User: A proline sits in a loop of this bacterial tRNA-binding domain-containing protein, close to several acidic residues. What does such a site ask of a nanobody?

The target: MGTVSFEEFSRIEMRVGKVESVEDHPGADKLYILRVNIGDRTIQTVAGLKPYMNREALKGRLVTVVVNLEPAMLRGVRSEGMILAAQEGERVVLLVPDGEIGAGARIR

The starting nanobody: QVQLAESGGGLVQAGGSLRLSCAASGRNFRPKTMGWFRQAPGKERDFVAGIIISTGRTYYADSVKGRFTITRDNYKNTLYLQMDSLKPEDTAVYYCKGIYESLSSTKEISVWGQGTLVTVSS

Structure prediction before any mutation:
Amino acid sequence: MGTVSFEEFSRIEMRVGKVESVEDHPGADKLYILRVNIGDRTIQTVAGLKPYMNREALKGRLVTVVVNLEPAMLRGVRSEGMILAAQEGERVVLLVPDGEIGAGARIR
Amino acid sequence: QVQLAESGGGLVQAGGSLRLSCAASGRNFRPKTMGWFRQAPGKERDFVAGIIISTGRTYYADSVKGRFTITRDNYKNTLYLQMDSLKPEDTAVYYCKGIYESLSSTKEISVWGQGTLVTVSS
């Protein structure tokens, strides 16, 4: 893979989000439907986190969200962003703020 | 343990309607989500419609929006799919699916019915 310029990277908009609700996706065993507060609005996102974490561990949690992706339909459900996670083998963990910060904070 | 049984399939002319039912039986589990899938010969099983039990929120595949309606009767523990304005491409075996949570633990199970055939003739 080649490199990415700072200008290219800078076009990606990321926010700290707060997970307001988590539902099982009725059309996919591994997907959650999440509503995430990103400060000025709440977005809906679809994420393959169910194999790795339960709903209670997600609700109310701060997460890192890419908010300017083109919306996608995932098994009949609109997804408006992407929650960032790190994966090592079968282990998946969320990227989260290291300290206290509010939903909607910009990530740079 | 939970068992799901579909009924209501059959042969119908294009433009017609059918109502599918999915009866749930069993104890010690409660439904979290339920939905309908369909499988045409030689194809994978596709999502059709789903409902989140706690909120009543519904989701539909684009191909059936406006024509199909998913509902649930909590008293009868029965899931329905009302299929209107049927097209030949809706021909498939329709399956009911539920994600259930144990009443005594945090265990979840995924349960499928055996399917009911819907044939739409032109």

Reply: We can follow its mutations, comparing each variant with the parent, the best design so far. All structures and outcomes come from computation, not experiment. Numbering is sequential along each chain, not by an antibody scheme.

User: The first step is G50Y/Y59D/E108P. Binder G50 grazes that proline, target P26. Y59 hydrogen-bonds to target E23 and rests on P26, I33 and V77, while E108 pairs with target K50 but lies near acidic D24. Might this variant bind more poorly?

Reply: Yes, poorer binding is expected, with no reliable pose. Losing an aromatic contact and a salt bridge could each contribute, as could crowding P26.

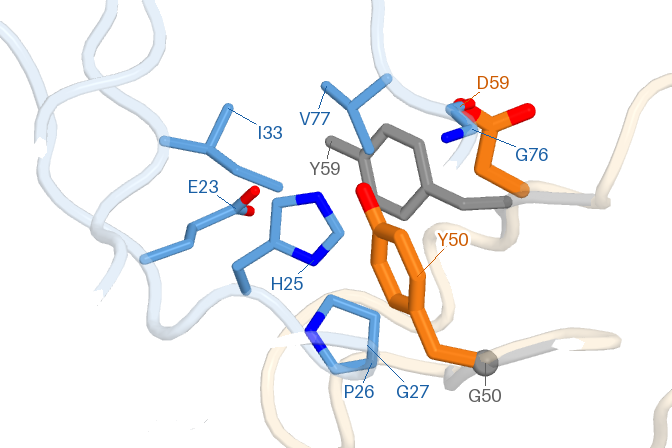
Y59D and G50Y overlaid on the parent's pose near target E23, P26, I33 and V77, with old side chains gray, new ones orange and target residues blue. Here and below, any dashes link polar atoms that lie close in one sampled model; only those that persist from model to model count as bonds in the text.

User: In CDR1, K32 forms a salt bridge with target D24, near positive R55. Would K32→E tighten or loosen the grip?

Reply: Loosen it, in the prediction, leaving the placement uncertain. Glutamate probably repels D24.

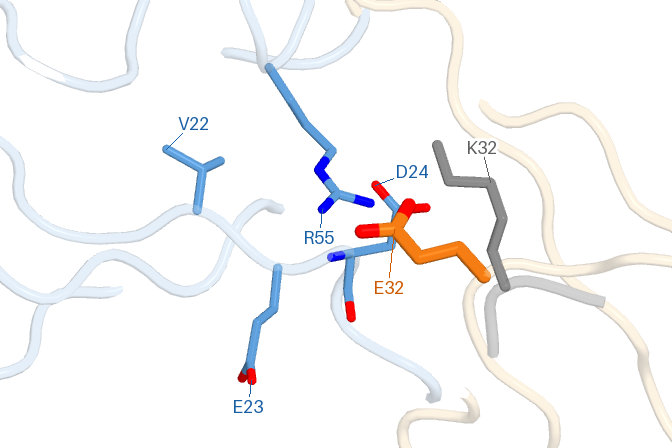
K32E overlaid on the parent's pose near target D24 and R55.

User: Binder I52 lies against target E23 and P26, E108 pairs with target K50, and S110 brushes D29. Does I52→V/E108→D/S110→M sacrifice binding strength?

Reply: Yes, predicted strength falls, and no dependable pose emerges. Shorter side chains may not reach their partners, but the three effects cannot be separated.

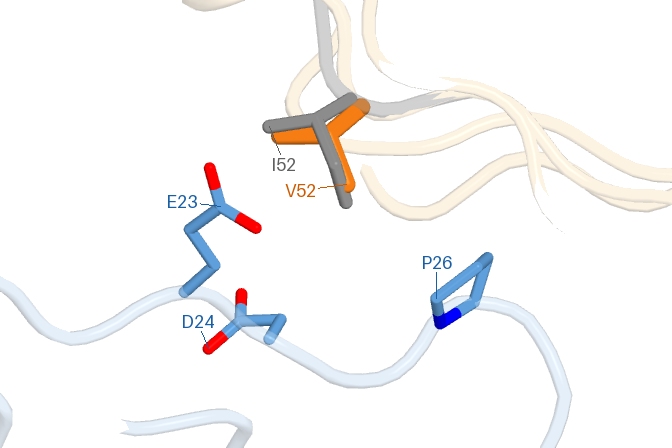
I52V beside target E23, D24 and P26.

User: In CDR3, I99 grazes target K50 and E101 has no lasting contact. Which binds more tightly, I99→K/E101→R or the parent?

Reply: The variant is predicted to, and becomes the parent. K99 hydrogen-bonds to the target backbone at H25 and A28 and pairs with D29, though it sits near positive K50. R101 finds no steady partner, binder E108 now lies near D29, and the bridge from K32 to D24 disappears. Lysine plausibly suits this loop's carbonyls and acids, although neither mutation is tested alone.

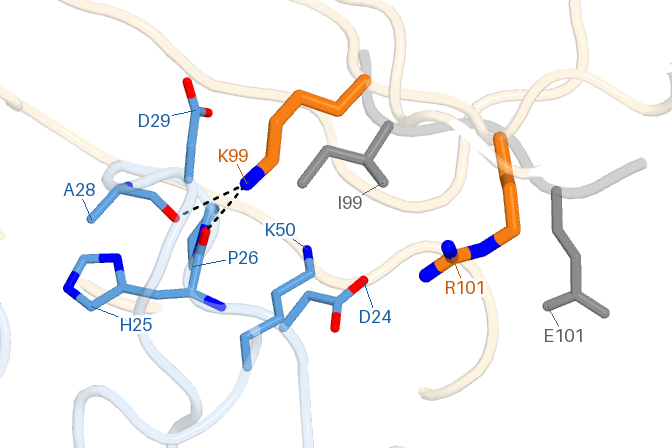
I99K and E101R with target H25, A28, D29 and K50.

User: Binder I52 now rests just on target P26. How does I52→T affect recognition?

Reply: Predicted recognition suffers greatly, with no trustworthy pose. In this parent, the smaller, polar threonine may give up useful contact with the proline ring.

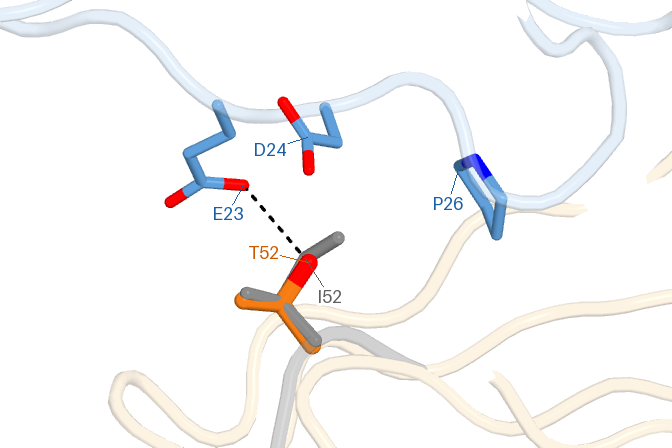
I52T near target E23 and P26.

User: Take P31→A/K32→L/I52→T. Binder P31 and K32 have no steady contacts, and I52 touches target P26. Might this variant bind more poorly?

Reply: No; it is predicted to bind better, and all three mutations carry forward. T52 hydrogen-bonds to and packs against target E23, L32 skims R55, and A31 makes no steady contact. Binder S54 and T55 gain contacts with E23, and T33 with D24, while Y59 loses its bond to E23 and K99 its bridge to D29. Since threonine alone fares badly, the CDR1 changes seem to alter the setting, perhaps by repositioning the loops.

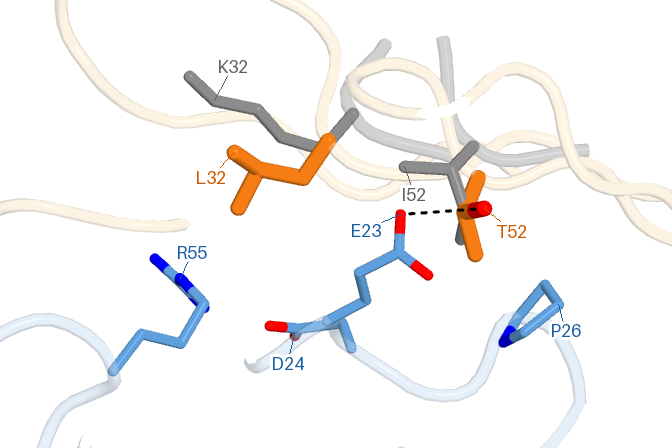
I52T and K32L with target E23, P26 and R55.

User: Binder T33 sits against target D24 and P26, and S54 hydrogen-bonds to E23. Would T33→K/S54→D tighten or loosen the grip?

Reply: Loosen it sharply, according to a prediction that settles on no firm pose. Aspartate may repel E23, and lysine may be too long beside P26.

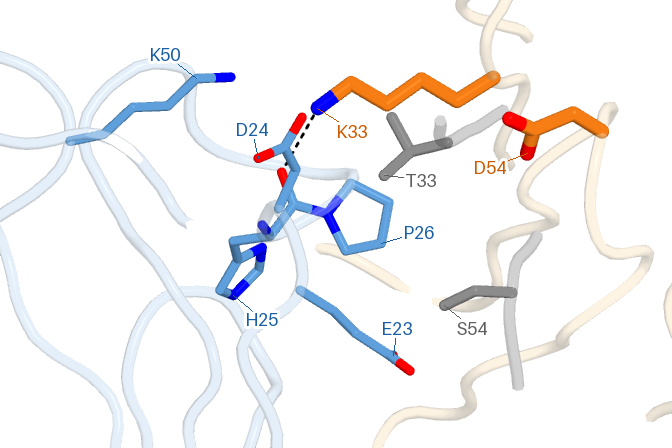
T33K and S54D near target E23, D24 and P26.

User: Binder K99 now pairs with target D24 while still bonding to the H25 and A28 backbone. R101 pairs with target E56, near R55. Does K99→Y/R101→E sacrifice strength?

Reply: Yes, a great deal of predicted strength, and the pose becomes unreliable. Both positive charges go, and glutamate would probably face acidic E56.

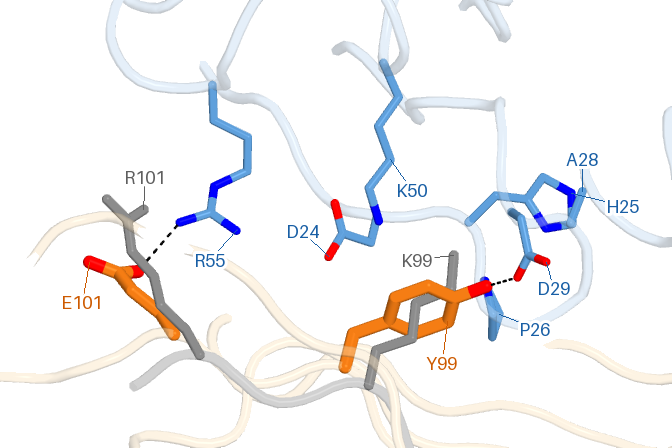
K99Y and R101E with target D24, H25, A28 and R55.

User: Binder R57 pairs with target E23, near positive R35, and K99 holds D24 and the loop backbone. Which binds more tightly, R57→Q/K99→S or the parent?

Reply: The parent, by a wide predicted margin; the variant has no convincing placement. Two salt bridges are removed, and serine is probably too short to reach the backbone.

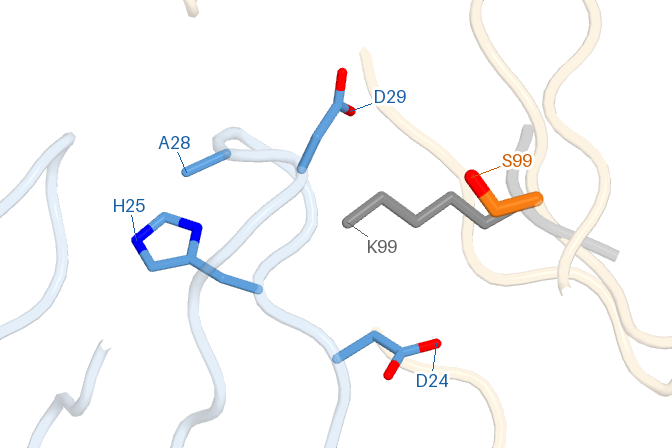
K99S near target D24, H25 and A28.

User: In CDR3, S110 only brushes target D29. What does S110→Y do to recognition?

Reply: Recognition is expected to suffer badly, with no secure pose. So light a contact hardly explains this, though a large ring may not fit.

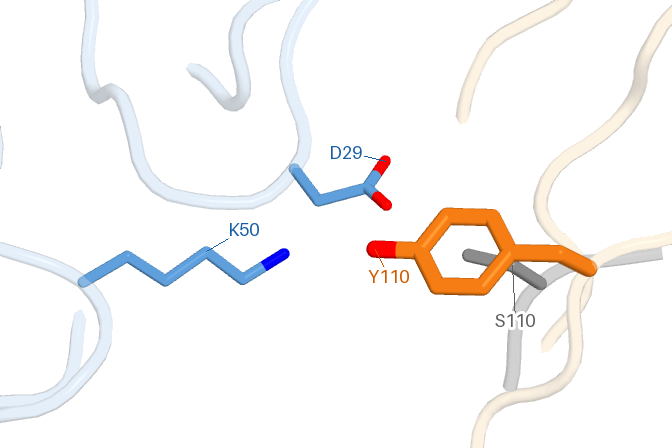
S110Y beside target D29 and K50.

User: Binder T52 hydrogen-bonds to target E23 and lies against it. Might T52→F bind more poorly?

Reply: Yes, much poorer binding is expected, and the pose is in doubt. Phenylalanine lacks the hydroxyl and probably overfills the space.

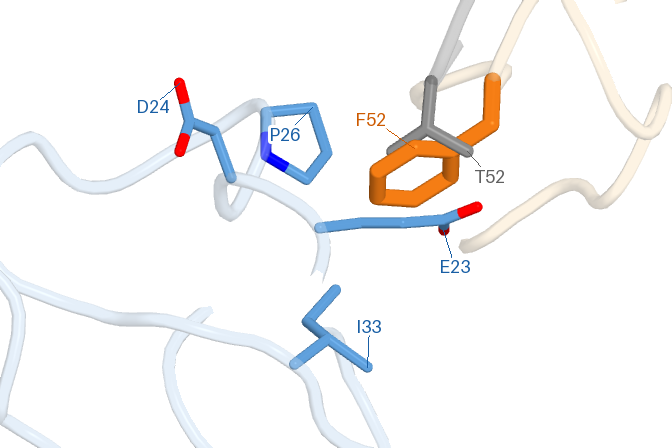
T52F near target E23 and P26.

User: Binder T52 and S54 both bond to target E23, and Y59 covers P26, I33 and V77. Would T52→S/S54→P/Y59→R tighten or loosen the grip?

Reply: Loosen it greatly, the prediction says, without a clear pose. Serine keeps a hydroxyl, but proline cannot donate a hydrogen bond and arginine brings charge to a nonpolar patch. Any of the three could be responsible.

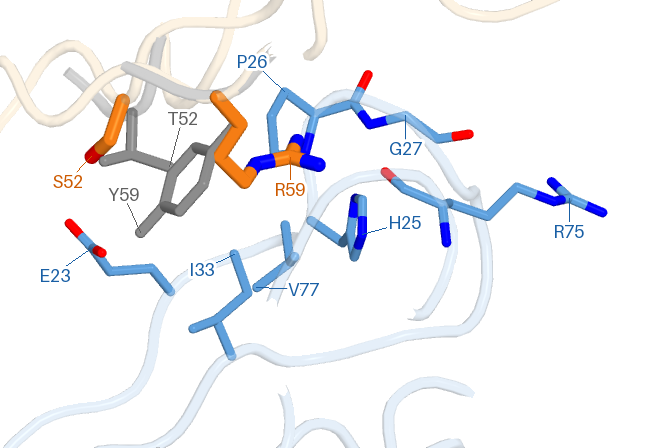
Y59R and T52S overlaid on the parent's pose near target E23, P26, I33 and V77.

User: Binder T33 nestles against target D24 and P26. Does T33→Y sacrifice strength?

Reply: Yes, the predicted loss is large, and no pose is credible. Together with the lysine variant, this suggests little room here.

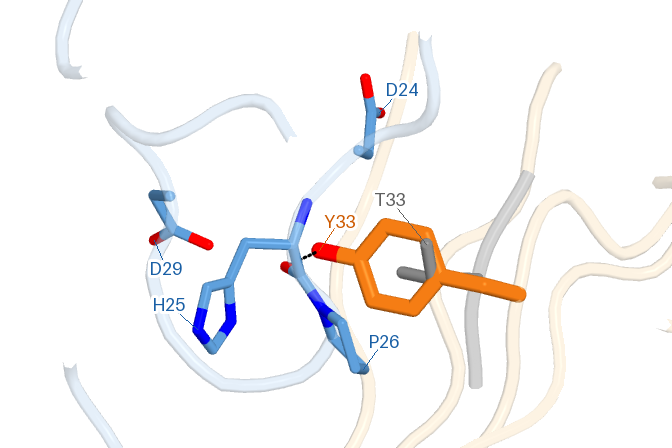
T33Y beside target D24 and P26.

User: Binder T52 bonds to target E23, and S110 grazes D29. Which binds more tightly, T52→H/S110→T or the parent?

Reply: The parent is predicted to be far tighter, and the variant's placement is unresolved. Histidine can donate a hydrogen bond but may be too bulky; the added methyl at 110 could also matter.

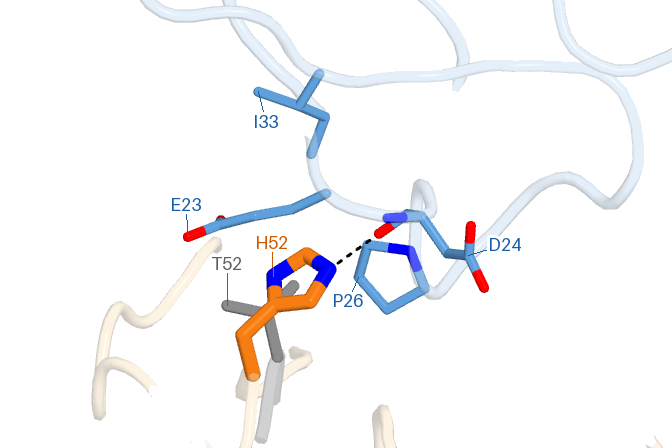
T52H near target E23 and P26.

User: Binder G50 skims target P26, Y59 covers P26, I33 and V77, and S110 brushes D29. How does G50→V/Y59→Q/S110→H affect recognition?

Reply: Predicted recognition drops steeply, with no dependable pose. Two small residues grow and the aromatic ring is lost, so crowding and weaker packing are both plausible.

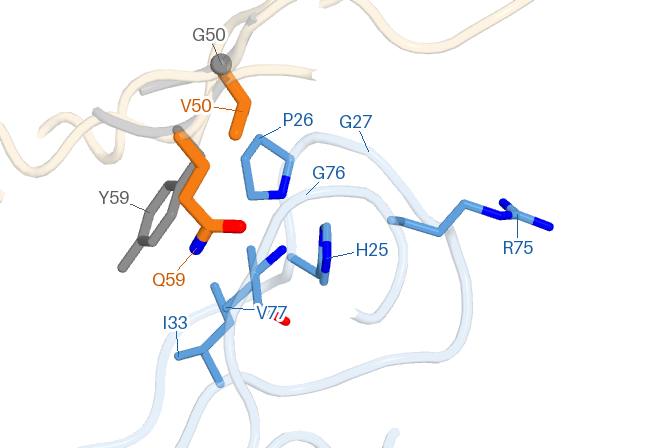
Y59Q and G50V overlaid on the parent's pose near target P26, I33 and V77.

User: In CDR2, T55 packs against target E23 and makes two hydrogen bonds to it, one involving backbone. Might T55→S bind more poorly?

Reply: No; predicted binding is far better, and this becomes the parent. S55 keeps both bonds without the packing, while binder S54 loses its bond to E23 and Y59 its contact with P26. The contacts do not explain the gain, though dropping a methyl may ease the fit.

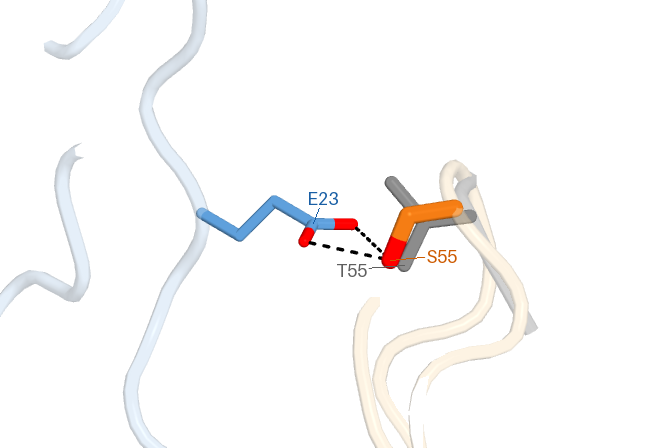
T55S beside target E23.

User: Which design comes out best overall?

Reply: That one, carrying P31→A/K32→L/I52→T/T55→S/I99→K/E101→R. It has a confidently modelled interface and is predicted to bind far better than the start.

Its sequence: QVQLAESGGGLVQAGGSLRLSCAASGRNFRALTMGWFRQAPGKERDFVAGITISSGRTYYADSVKGRFTITRDNYKNTLYLQMDSLKPEDTAVYYCKGKYRSLSSTKEISVWGQGTLVTVSS

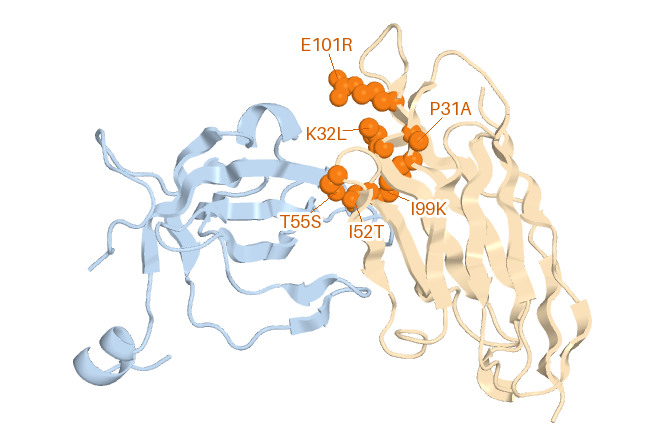
The final complex, with the target pale blue, the binder pale orange and side chains that differ from the start as orange spheres.

User: So what does this target want from a binder?

Reply: The predictions favor small hydroxyl side chains around target E23: serine at binder 55 and threonine at 52, the latter only alongside the CDR1 changes. Target P26 and G27 are covered by binder T33 and framework F37 and F47, while the ring of Y59 lies on target I33 and V77.

In CDR3, they favor long positive side chains: K97 for target D29, K99 for the H25 and A28 backbone, and R101 for E56. Binder E108 supplies the opposite charge for target K50 and R55.

They disfavor bulky rings at binder 33, 52 and 110, and an acid at 32. With less certainty, since these mutations come in groups, they also argue against an acid at 54, enlarging G50, or replacing Y59 or K99.